Engineer: The target is a helix-turn-helix domain-containing protein from Lactobacillales: MKELIDLVIDAKAGNEEAMLELLQRFEPLFLKEATRCGQLDLDCLQELREHFIEHIYKYEIRCNCIE

The starting binder is a nanobody, numbered sequentially rather than by an antibody scheme: EVQLVESGGGLVQAGGSLRLSCAASGFTGRIILMTWYRQAPGKEREWVAAIFSSGSTAYADSVKGRFTISRDNSKNTVYLQMNSLKPEDTAVYYCNVHNLSTSGRLGFYWGQGTQVTVSS

Computed backbone of the complex, before any changes:
Amino acid sequence: MKELIDLVIDAKAGNEEAMLELLQRFEPLFLKEATRCGQLDLDCLQELREHFIEHIYKYEIRCNCIE
Amino acid sequence: EVQLVESGGGLVQAGGSLRLSCAASGFTGRIILMTWYRQAPGKEREWVAAIFSSGSTAYADSVKGRFTISRDNSKNTVYLQMNSLKPEDTAVYYCNVHNLSTSGRLGFYWGQGTQVTVSS
């Protein structure tokens, strides 16, 4: 299993499999964040995925433990 | 069917400018990201610039301040304005598009590439 930073580097370089792995790793978090009162908000889920991809391209390492 | 058609490449002297275009057609969903990559002979493909559905942009450090990515939503076309060109910018430039379905399925599409040659 690649380290998270290696996946980010590969995804930015155009590696589709690396981007898919990142999305899959964070899917449980996206589902949790997009669920309200036991109901999944599909528009929110899609926005979280899209914003995550945007963040990958703008990502800088300054994290002390969190994104 | 999905098609990406790049244009605008060519031969230019150092210090000159070129404008690349990538026309996207055949998409039935939302395009969430349009990007430019480049690859020089014998080198790895390198990311150049991206424009997101939000309108936000990002650039590789090597092109910051010289290249500008922009989008014409009425034409589904992305542009890369390249100024102050250097011989090191010589490469085949590729347009790339991400489509992300509501089920999380990632679509990843490449154009054929357009040659940019910068002479000294």

Where does it sit?

Analyst: Across two mostly helical stretches of the target, A11 to L23 and Q46 to E60. The binder's CDR1 meets E50 and Y57, and CDR2 meets E54, Y57 and K58. CDR3 reaches E16, M19, Q46 and R49, while the framework lies against K12 to G14 and Y57. All structures and binding effects here are computed, not measured.

Engineer: Take L33A with H98N. The binder's L33 rests on the target's Y57, and H98 grazes M19 and Y57.

Analyst: The modelled interface improves, making this the working design. A33 still touches Y57, and N98 hydrogen-bonds to it, while the binder's Y37 loses its own bond there. Smaller side chains may accommodate the tyrosine better, though neither mutation is tested alone.

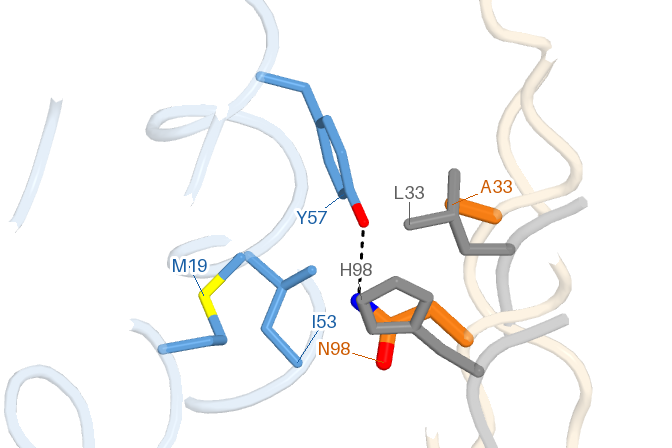
H98N and L33A near the target's M19, I53 and Y57, with old side chains gray, new ones orange and target residues blue. Only one of the repeated predictions is pictured each time, with dashes for its possible hydrogen bonds; a bond that most other predictions lack is treated as absent in the text.

Engineer: What about S56W, A58D and L106F? S56 hydrogen-bonds to the target's K58, A58 brushes it, and L106 lies against M19, L20 and L23.

Analyst: The modelled interface deteriorates sharply. No reliable pose emerges, so there are no contacts to explain it. Replacing a small hydrogen-bonding serine with tryptophan is one possible cause.

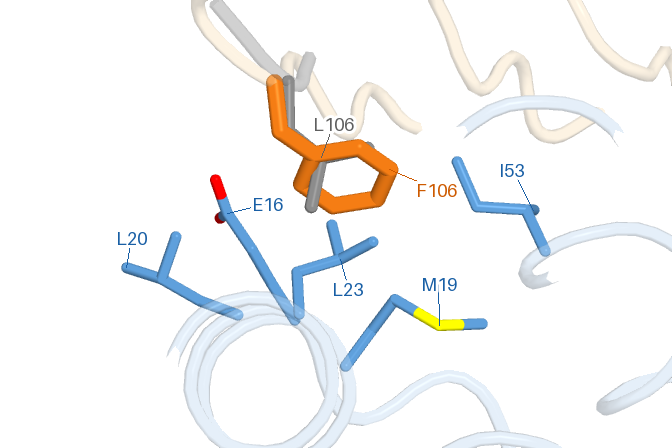
L106F with the target's E16, M19, L20, L23 and I53.

Engineer: Suppose I32V, S103Y and G107R. I32 touches the target's E50 and I53, S103 has no steady partner, and G107 skims E16.

Analyst: This mutant improves the modelled interface and becomes the working design. V32 keeps both partners, while Y103 only grazes R49 and R107 E16. The binder's T35 and N98 settle against Y57 as A33 leaves it, and S101's backbone bonds to Q46. The benefit may come from this resettling.

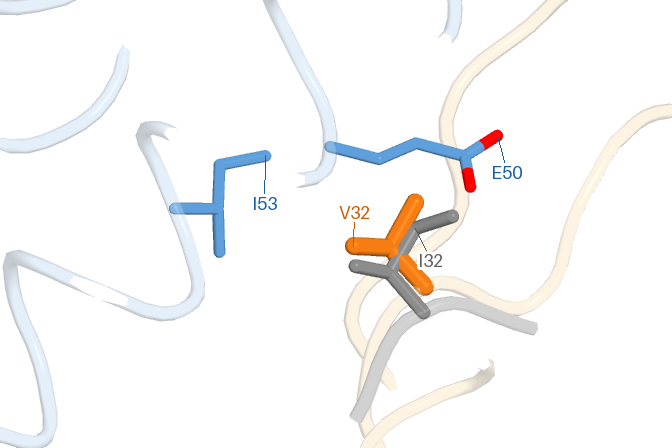
I32V beside the target's E50 and I53.

Engineer: And V32Y with G104D? V32 sits against the target's E50 and I53, and G104 lightly touches Q46 and R49.

Analyst: A large deterioration in the modelled interface follows. Y32 loses I53, and D104 forms no salt bridge with R49. The binder also loses S101's bond to Q46 and K64's salt bridge to E60. The ring may be too large for the valine's place.

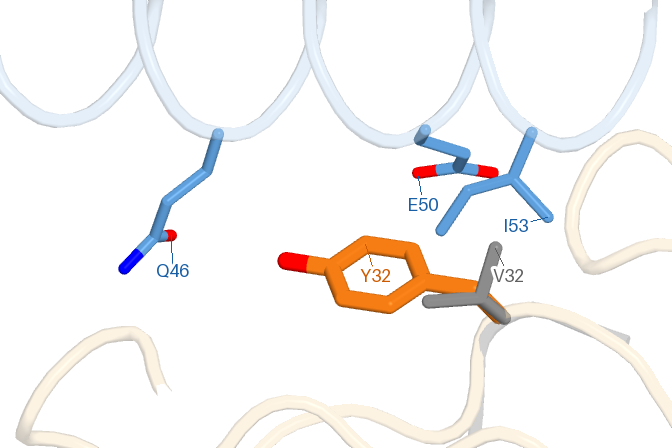
V32Y with the target's Q46, E50 and I53.

Engineer: How do R30K, F52M and F108V fare? R30 forms a salt bridge with the target's E50, and F52 covers E54, Y57 and K58. F108 touches G14, E16 and M19, and its backbone bonds to E16.

Analyst: The modelled interface deteriorates. K30 preserves the salt bridge, but M52 loses Y57 and V108 keeps only E16. Giving up the broad aromatic faces plausibly costs packing.

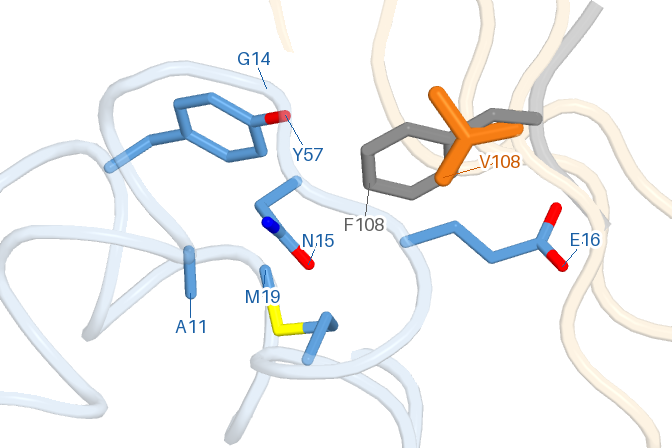
F108V among the target's A11, G14, N15, E16, M19 and Y57.

Engineer: Consider S54G, Y103W and L106H. The binder's S54 hydrogen-bonds to the target's E54, Y103 grazes R49, and L106 contacts M19 and L23.

Analyst: Here the modelled interface deteriorates badly. Neither G54 nor W103 holds a steady contact. H106 keeps the leucine's partners, but a polar ring probably suits those greasy side chains poorly. Losing the serine's bond may contribute.

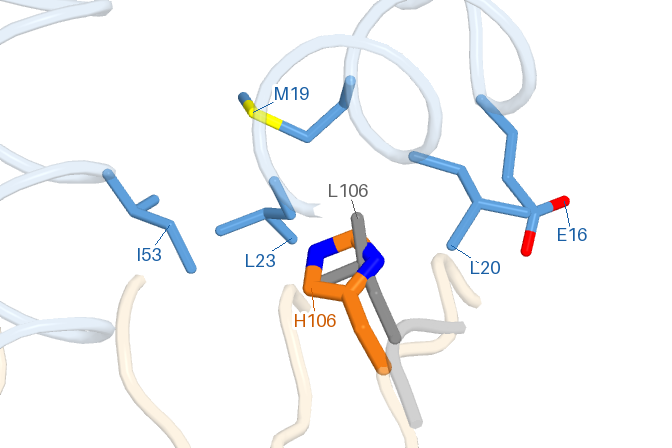
L106H with the target's E16, M19, L20, L23 and I53.

Engineer: What if L106H comes with S56N instead? L106 rests on the target's M19 and L23, and S56 bonds to E54 and K58.

Analyst: Again the modelled interface deteriorates greatly. N56 keeps E54 but loses K58, and H106 still meets M19 and L23. The repeat adds suspicion against histidine on this hydrophobic patch, without isolating it.

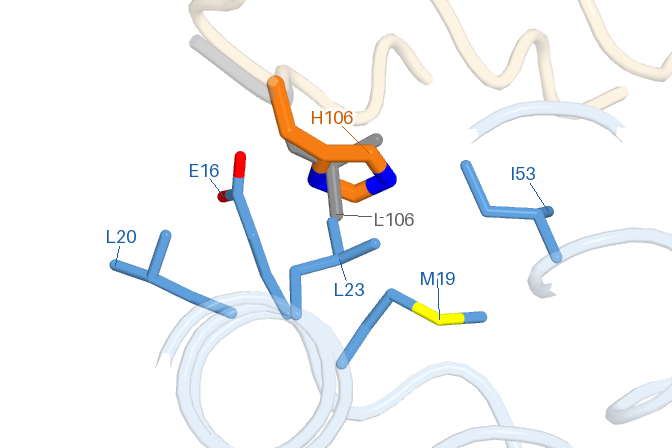
L106H near the target's M19, L20 and L23, with E16 and I53 also drawn.

Engineer: Take V32I, N98H and Y103A. V32 touches the target's E50 and I53, N98 lies against Y57 and bonds to it, and Y103 brushes R49.

Analyst: The mutant's modelled interface deteriorates. Each new residue keeps its predecessor's contacts, so those explain little. Elsewhere, the binder's Y37 regains its bond to Y57, while T35 loses Y57 and K64 loses E60, suggesting a shifted fit.

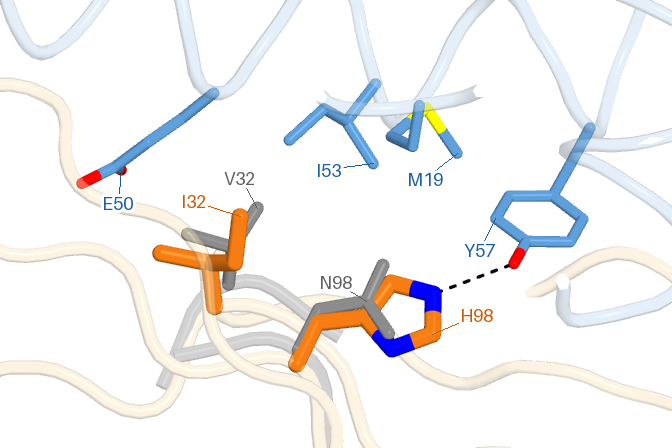
N98H and V32I with the target's M19, E50, I53 and Y57.

Engineer: What of A58F with F108H? A58 touches the target's K58. F108 covers G14, E16 and M19, with a backbone bond to E16.

Analyst: The modelled interface deteriorates steeply, and no trustworthy pose remains. Crowding at the binder's position 58 or added polarity at 108 could be responsible, but that is conjecture.

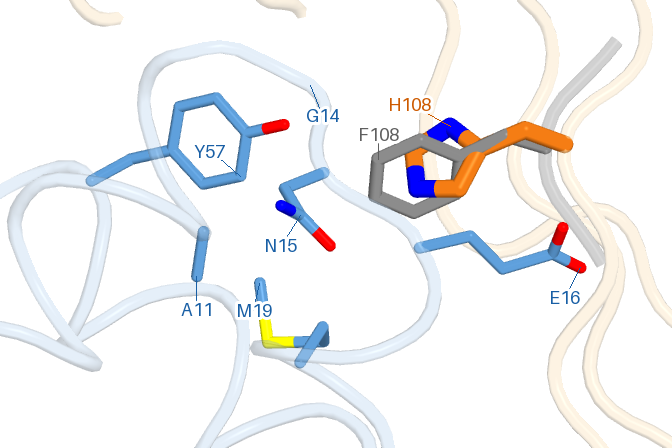
F108H with the target's A11, G14, N15, E16, M19 and Y57.

Engineer: Suppose N98F, G104Y and L106W. N98 bonds to the target's Y57, G104 skims Q46 and R49, and L106 meets M19 and L23.

Analyst: The result is a severe deterioration of the modelled interface. F98 trades Y57 for M19, L23 and I53, W106 spreads over L20, L23, R49 and I53, and Y104 only grazes R49. The binder's L100 loses Q46 and R49, and S101 loses Q46, so the added bulk probably displaces CDR3.

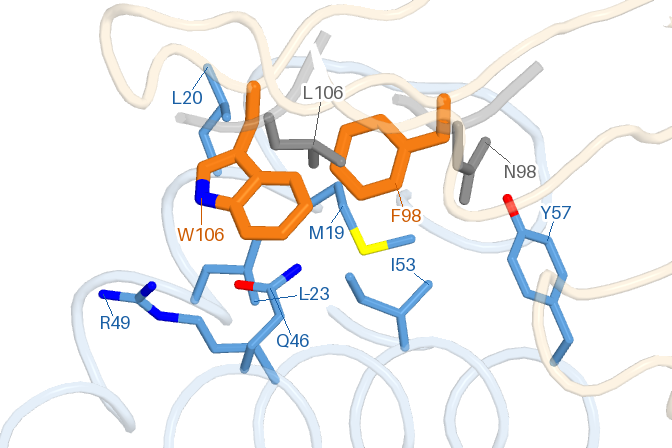
L106W and N98F with the target's M19, L20, L23, Q46, R49, I53 and Y57.

Engineer: And N99T, T102E and R107G? N99 has no steady contact, T102 grazes the target's Q46, and R107 grazes E16.

Analyst: The modelled interface improves, and the working design takes these mutations, returning 107 to glycine. T99 and G107 have no steady partners, and E102 only brushes Q46. However, the binder's L100 exchanges Q46 for E50 and I53, and A33 regains Y57. A better-seated loop may outweigh the loss of F108's backbone bond and K64's salt bridge.

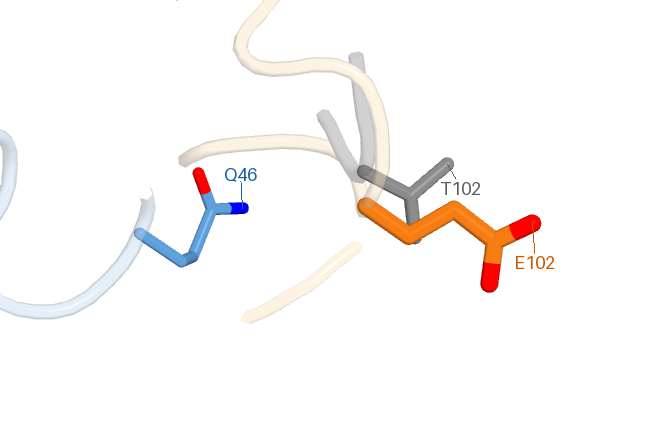
T102E beside the target's Q46.

Engineer: How about F52L, G104L and F108Y? F52 covers the target's E54, Y57 and K58, G104 skims Q46 and R49, and F108 now lies along G14, N15 and E16.

Analyst: The modelled interface deteriorates heavily. L52 keeps its partners, L104 reaches L23 and R49, and Y108 hydrogen-bonds to Y57 and A11's backbone. Yet the binder's S56 loses its bonds to E54 and K58. The new contacts may come at the cost of CDR2's placement.

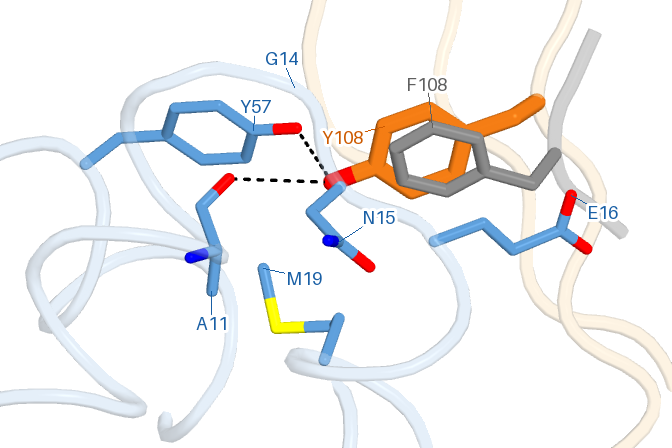
F108Y among the target's A11, G14, N15, E16, M19 and Y57.

Engineer: Consider T35S, S56H and S101Y. T35 touches the target's Y57, S56 bonds to E54 and K58, and S101's backbone bonds to Q46.

Analyst: This mutant greatly deteriorates the modelled interface. H56 and Y101 preserve those bonds, but S35 hardly reaches Y57, and N98 stops packing against it. Threonine's methyl may help seat the tyrosine, although the larger replacements could also matter.

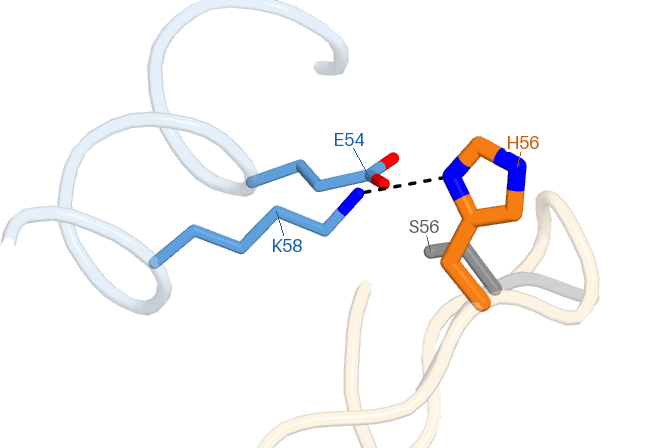
S56H with the target's E54 and K58.

Engineer: What happens with S54H, E102Q and L106F? S54 bonds to the target's E54, E102 brushes Q46, and L106 contacts M19, L20 and L23.

Analyst: The modelled interface is essentially unchanged, so the working design stays. H54 gives up the bond and grazes E47, E50 and H51, while Q102 still brushes Q46. F106 keeps the hydrophobic patch and adds I53. Phenylalanine seems tolerable here, though gains and losses may cancel.

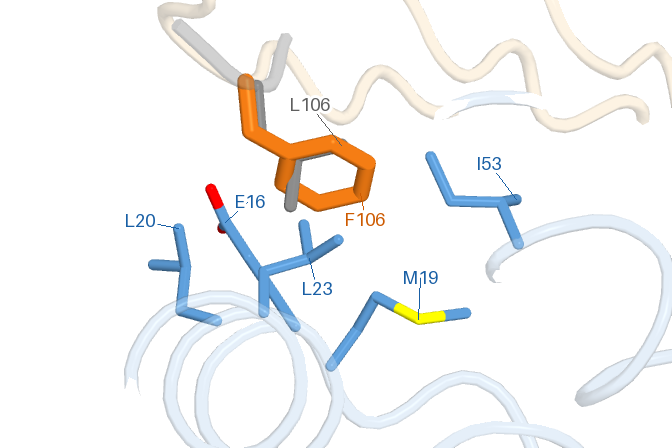
L106F alongside the target's E16, M19, L20, L23 and I53.

Engineer: Take F52Y, S101T and Y103W. F52 rests on the target's E54, Y57 and K58, S101's backbone bonds to Q46, and Y103 grazes R49.

Analyst: The modelled interface deteriorates drastically. The substitutions look conservative, but the mutant has no dependable pose, leaving the cause unclear.

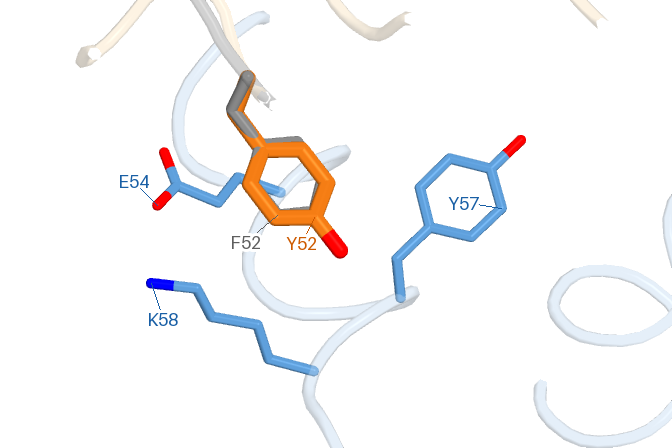
F52Y with the target's E54, Y57 and K58.

Engineer: And R30H, A58R and N98M? R30 pairs with the target's E50, A58 skims K58, and N98 bonds to Y57.

Analyst: They bring a large deterioration in the modelled interface. H30 loses the salt bridge, and M98 leaves Y57 for M19 and I53. R58 presses against Y57 and K58, while the binder's F52 and S56 lose K58. Lost polar pairings and a positive charge beside lysine are plausible costs.

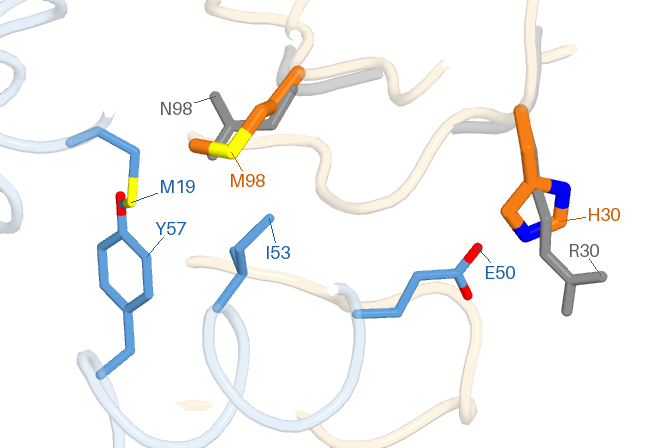
N98M and R30H with the target's M19, E50, I53 and Y57.

Engineer: Suppose N96M, G104N and F108I. N96 brushes the target's Y57, G104 brushes Q46 and R49, and F108 covers G14, N15 and E16.

Analyst: The modelled interface deteriorates. M96 rests on Y57 and N104 bonds to R49, but I108 keeps only E16, and the binder's Y37 loses its packing on G14. As with valine, a branched side chain at 108 seems to cover this loop less well.

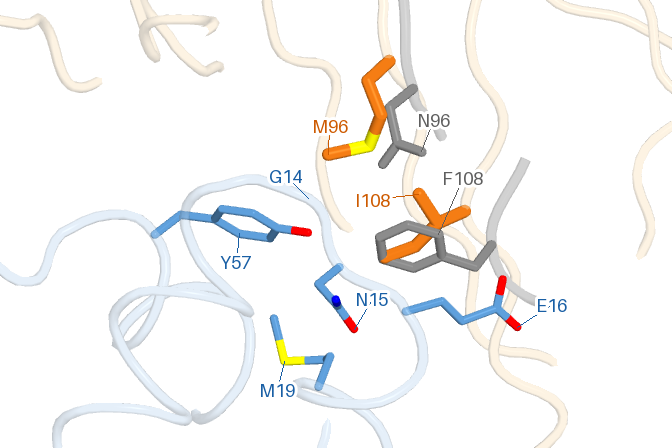
F108I and N96M with the target's G14, N15, E16, M19 and Y57.

Engineer: What about just V32I and N98H? V32 touches the target's E50 and I53, and N98 bonds to Y57 and lies against it.

Analyst: With this pair, the modelled interface deteriorates sharply. Both keep their contacts, but the binder's A33 loses Y57, and L100 swaps E50 and I53 for Q46. The smaller residues probably let their neighbours fit better, though their shares cannot be separated.

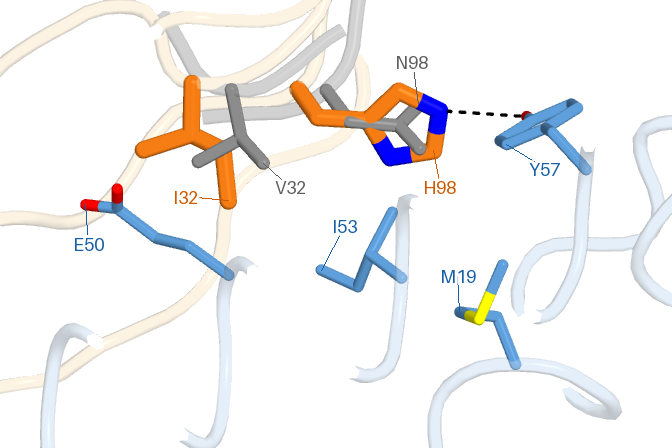
N98H and V32I near the target's M19, E50, I53 and Y57.

Engineer: Consider F52Y, Y103D and L106F. F52 covers the target's E54, Y57 and K58, Y103 skims R49, and L106 meets M19, L20 and L23.

Analyst: The modelled interface deteriorates by a wide margin. Y52 keeps its partners, D103 only grazes R49, and F106 adds I53. The binder's W47 loses K12, and S56 loses its bond to E54. Since L106F appears in a neutral mutant, suspicion falls more on Y52's hydroxyl or the aspartate.

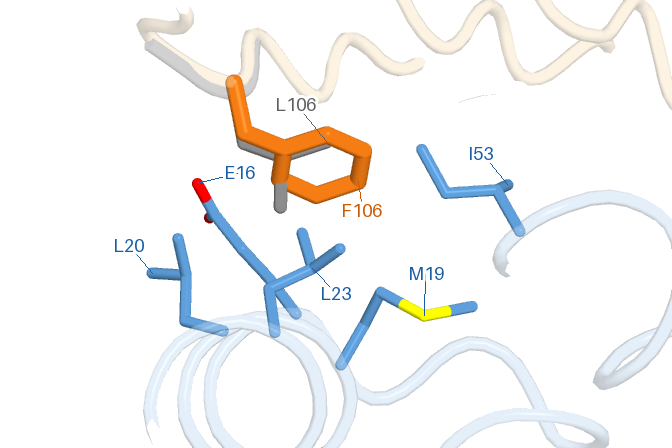
L106F with the target's E16, M19, L20, L23 and I53.

Engineer: Which design is best overall?

Analyst: The working design, carrying I32V, L33A, H98N, N99T, T102E and S103Y. Its modelled interface is confidently placed and greatly improved over the start: EVQLVESGGGLVQAGGSLRLSCAASGFTGRIVAMTWYRQAPGKEREWVAAIFSSGSTAYADSVKGRFTISRDNSKNTVYLQMNSLKPEDTAVYYCNVNTLSEYGRLGFYWGQGTQVTVSS

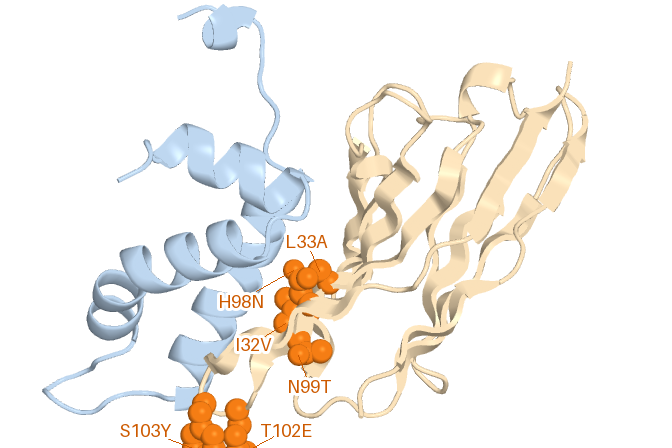
The whole final complex, with the target pale blue, the binder pale orange and side chains that differ from the start as orange spheres.

Engineer: So what does this target want from a binder?

Analyst: The predictions favor compact residues around its Y57, namely A33, T35 and hydrogen-bonding N98, with F52's ring alongside. The target's E50 suits a positive partner such as R30, with V32 and L100 against E50 and I53, and S101's backbone bonded to Q46. Its E54 and K58 suit S56's small hydroxyl. The M19, L20 and L23 patch favors leucine at binder position 106, or possibly phenylalanine. The stretch from K12 to E16 suits F108 and the framework's Y37, W47 and W110.

The predictions discourage enlarging binder positions 32, 56, 58, 98 and 104, placing histidine at 106, and replacing F52 or F108. Because the mutations come in groups, these preferences are inferences, and added contacts often fail to help the modelled interface when neighbouring ones are lost.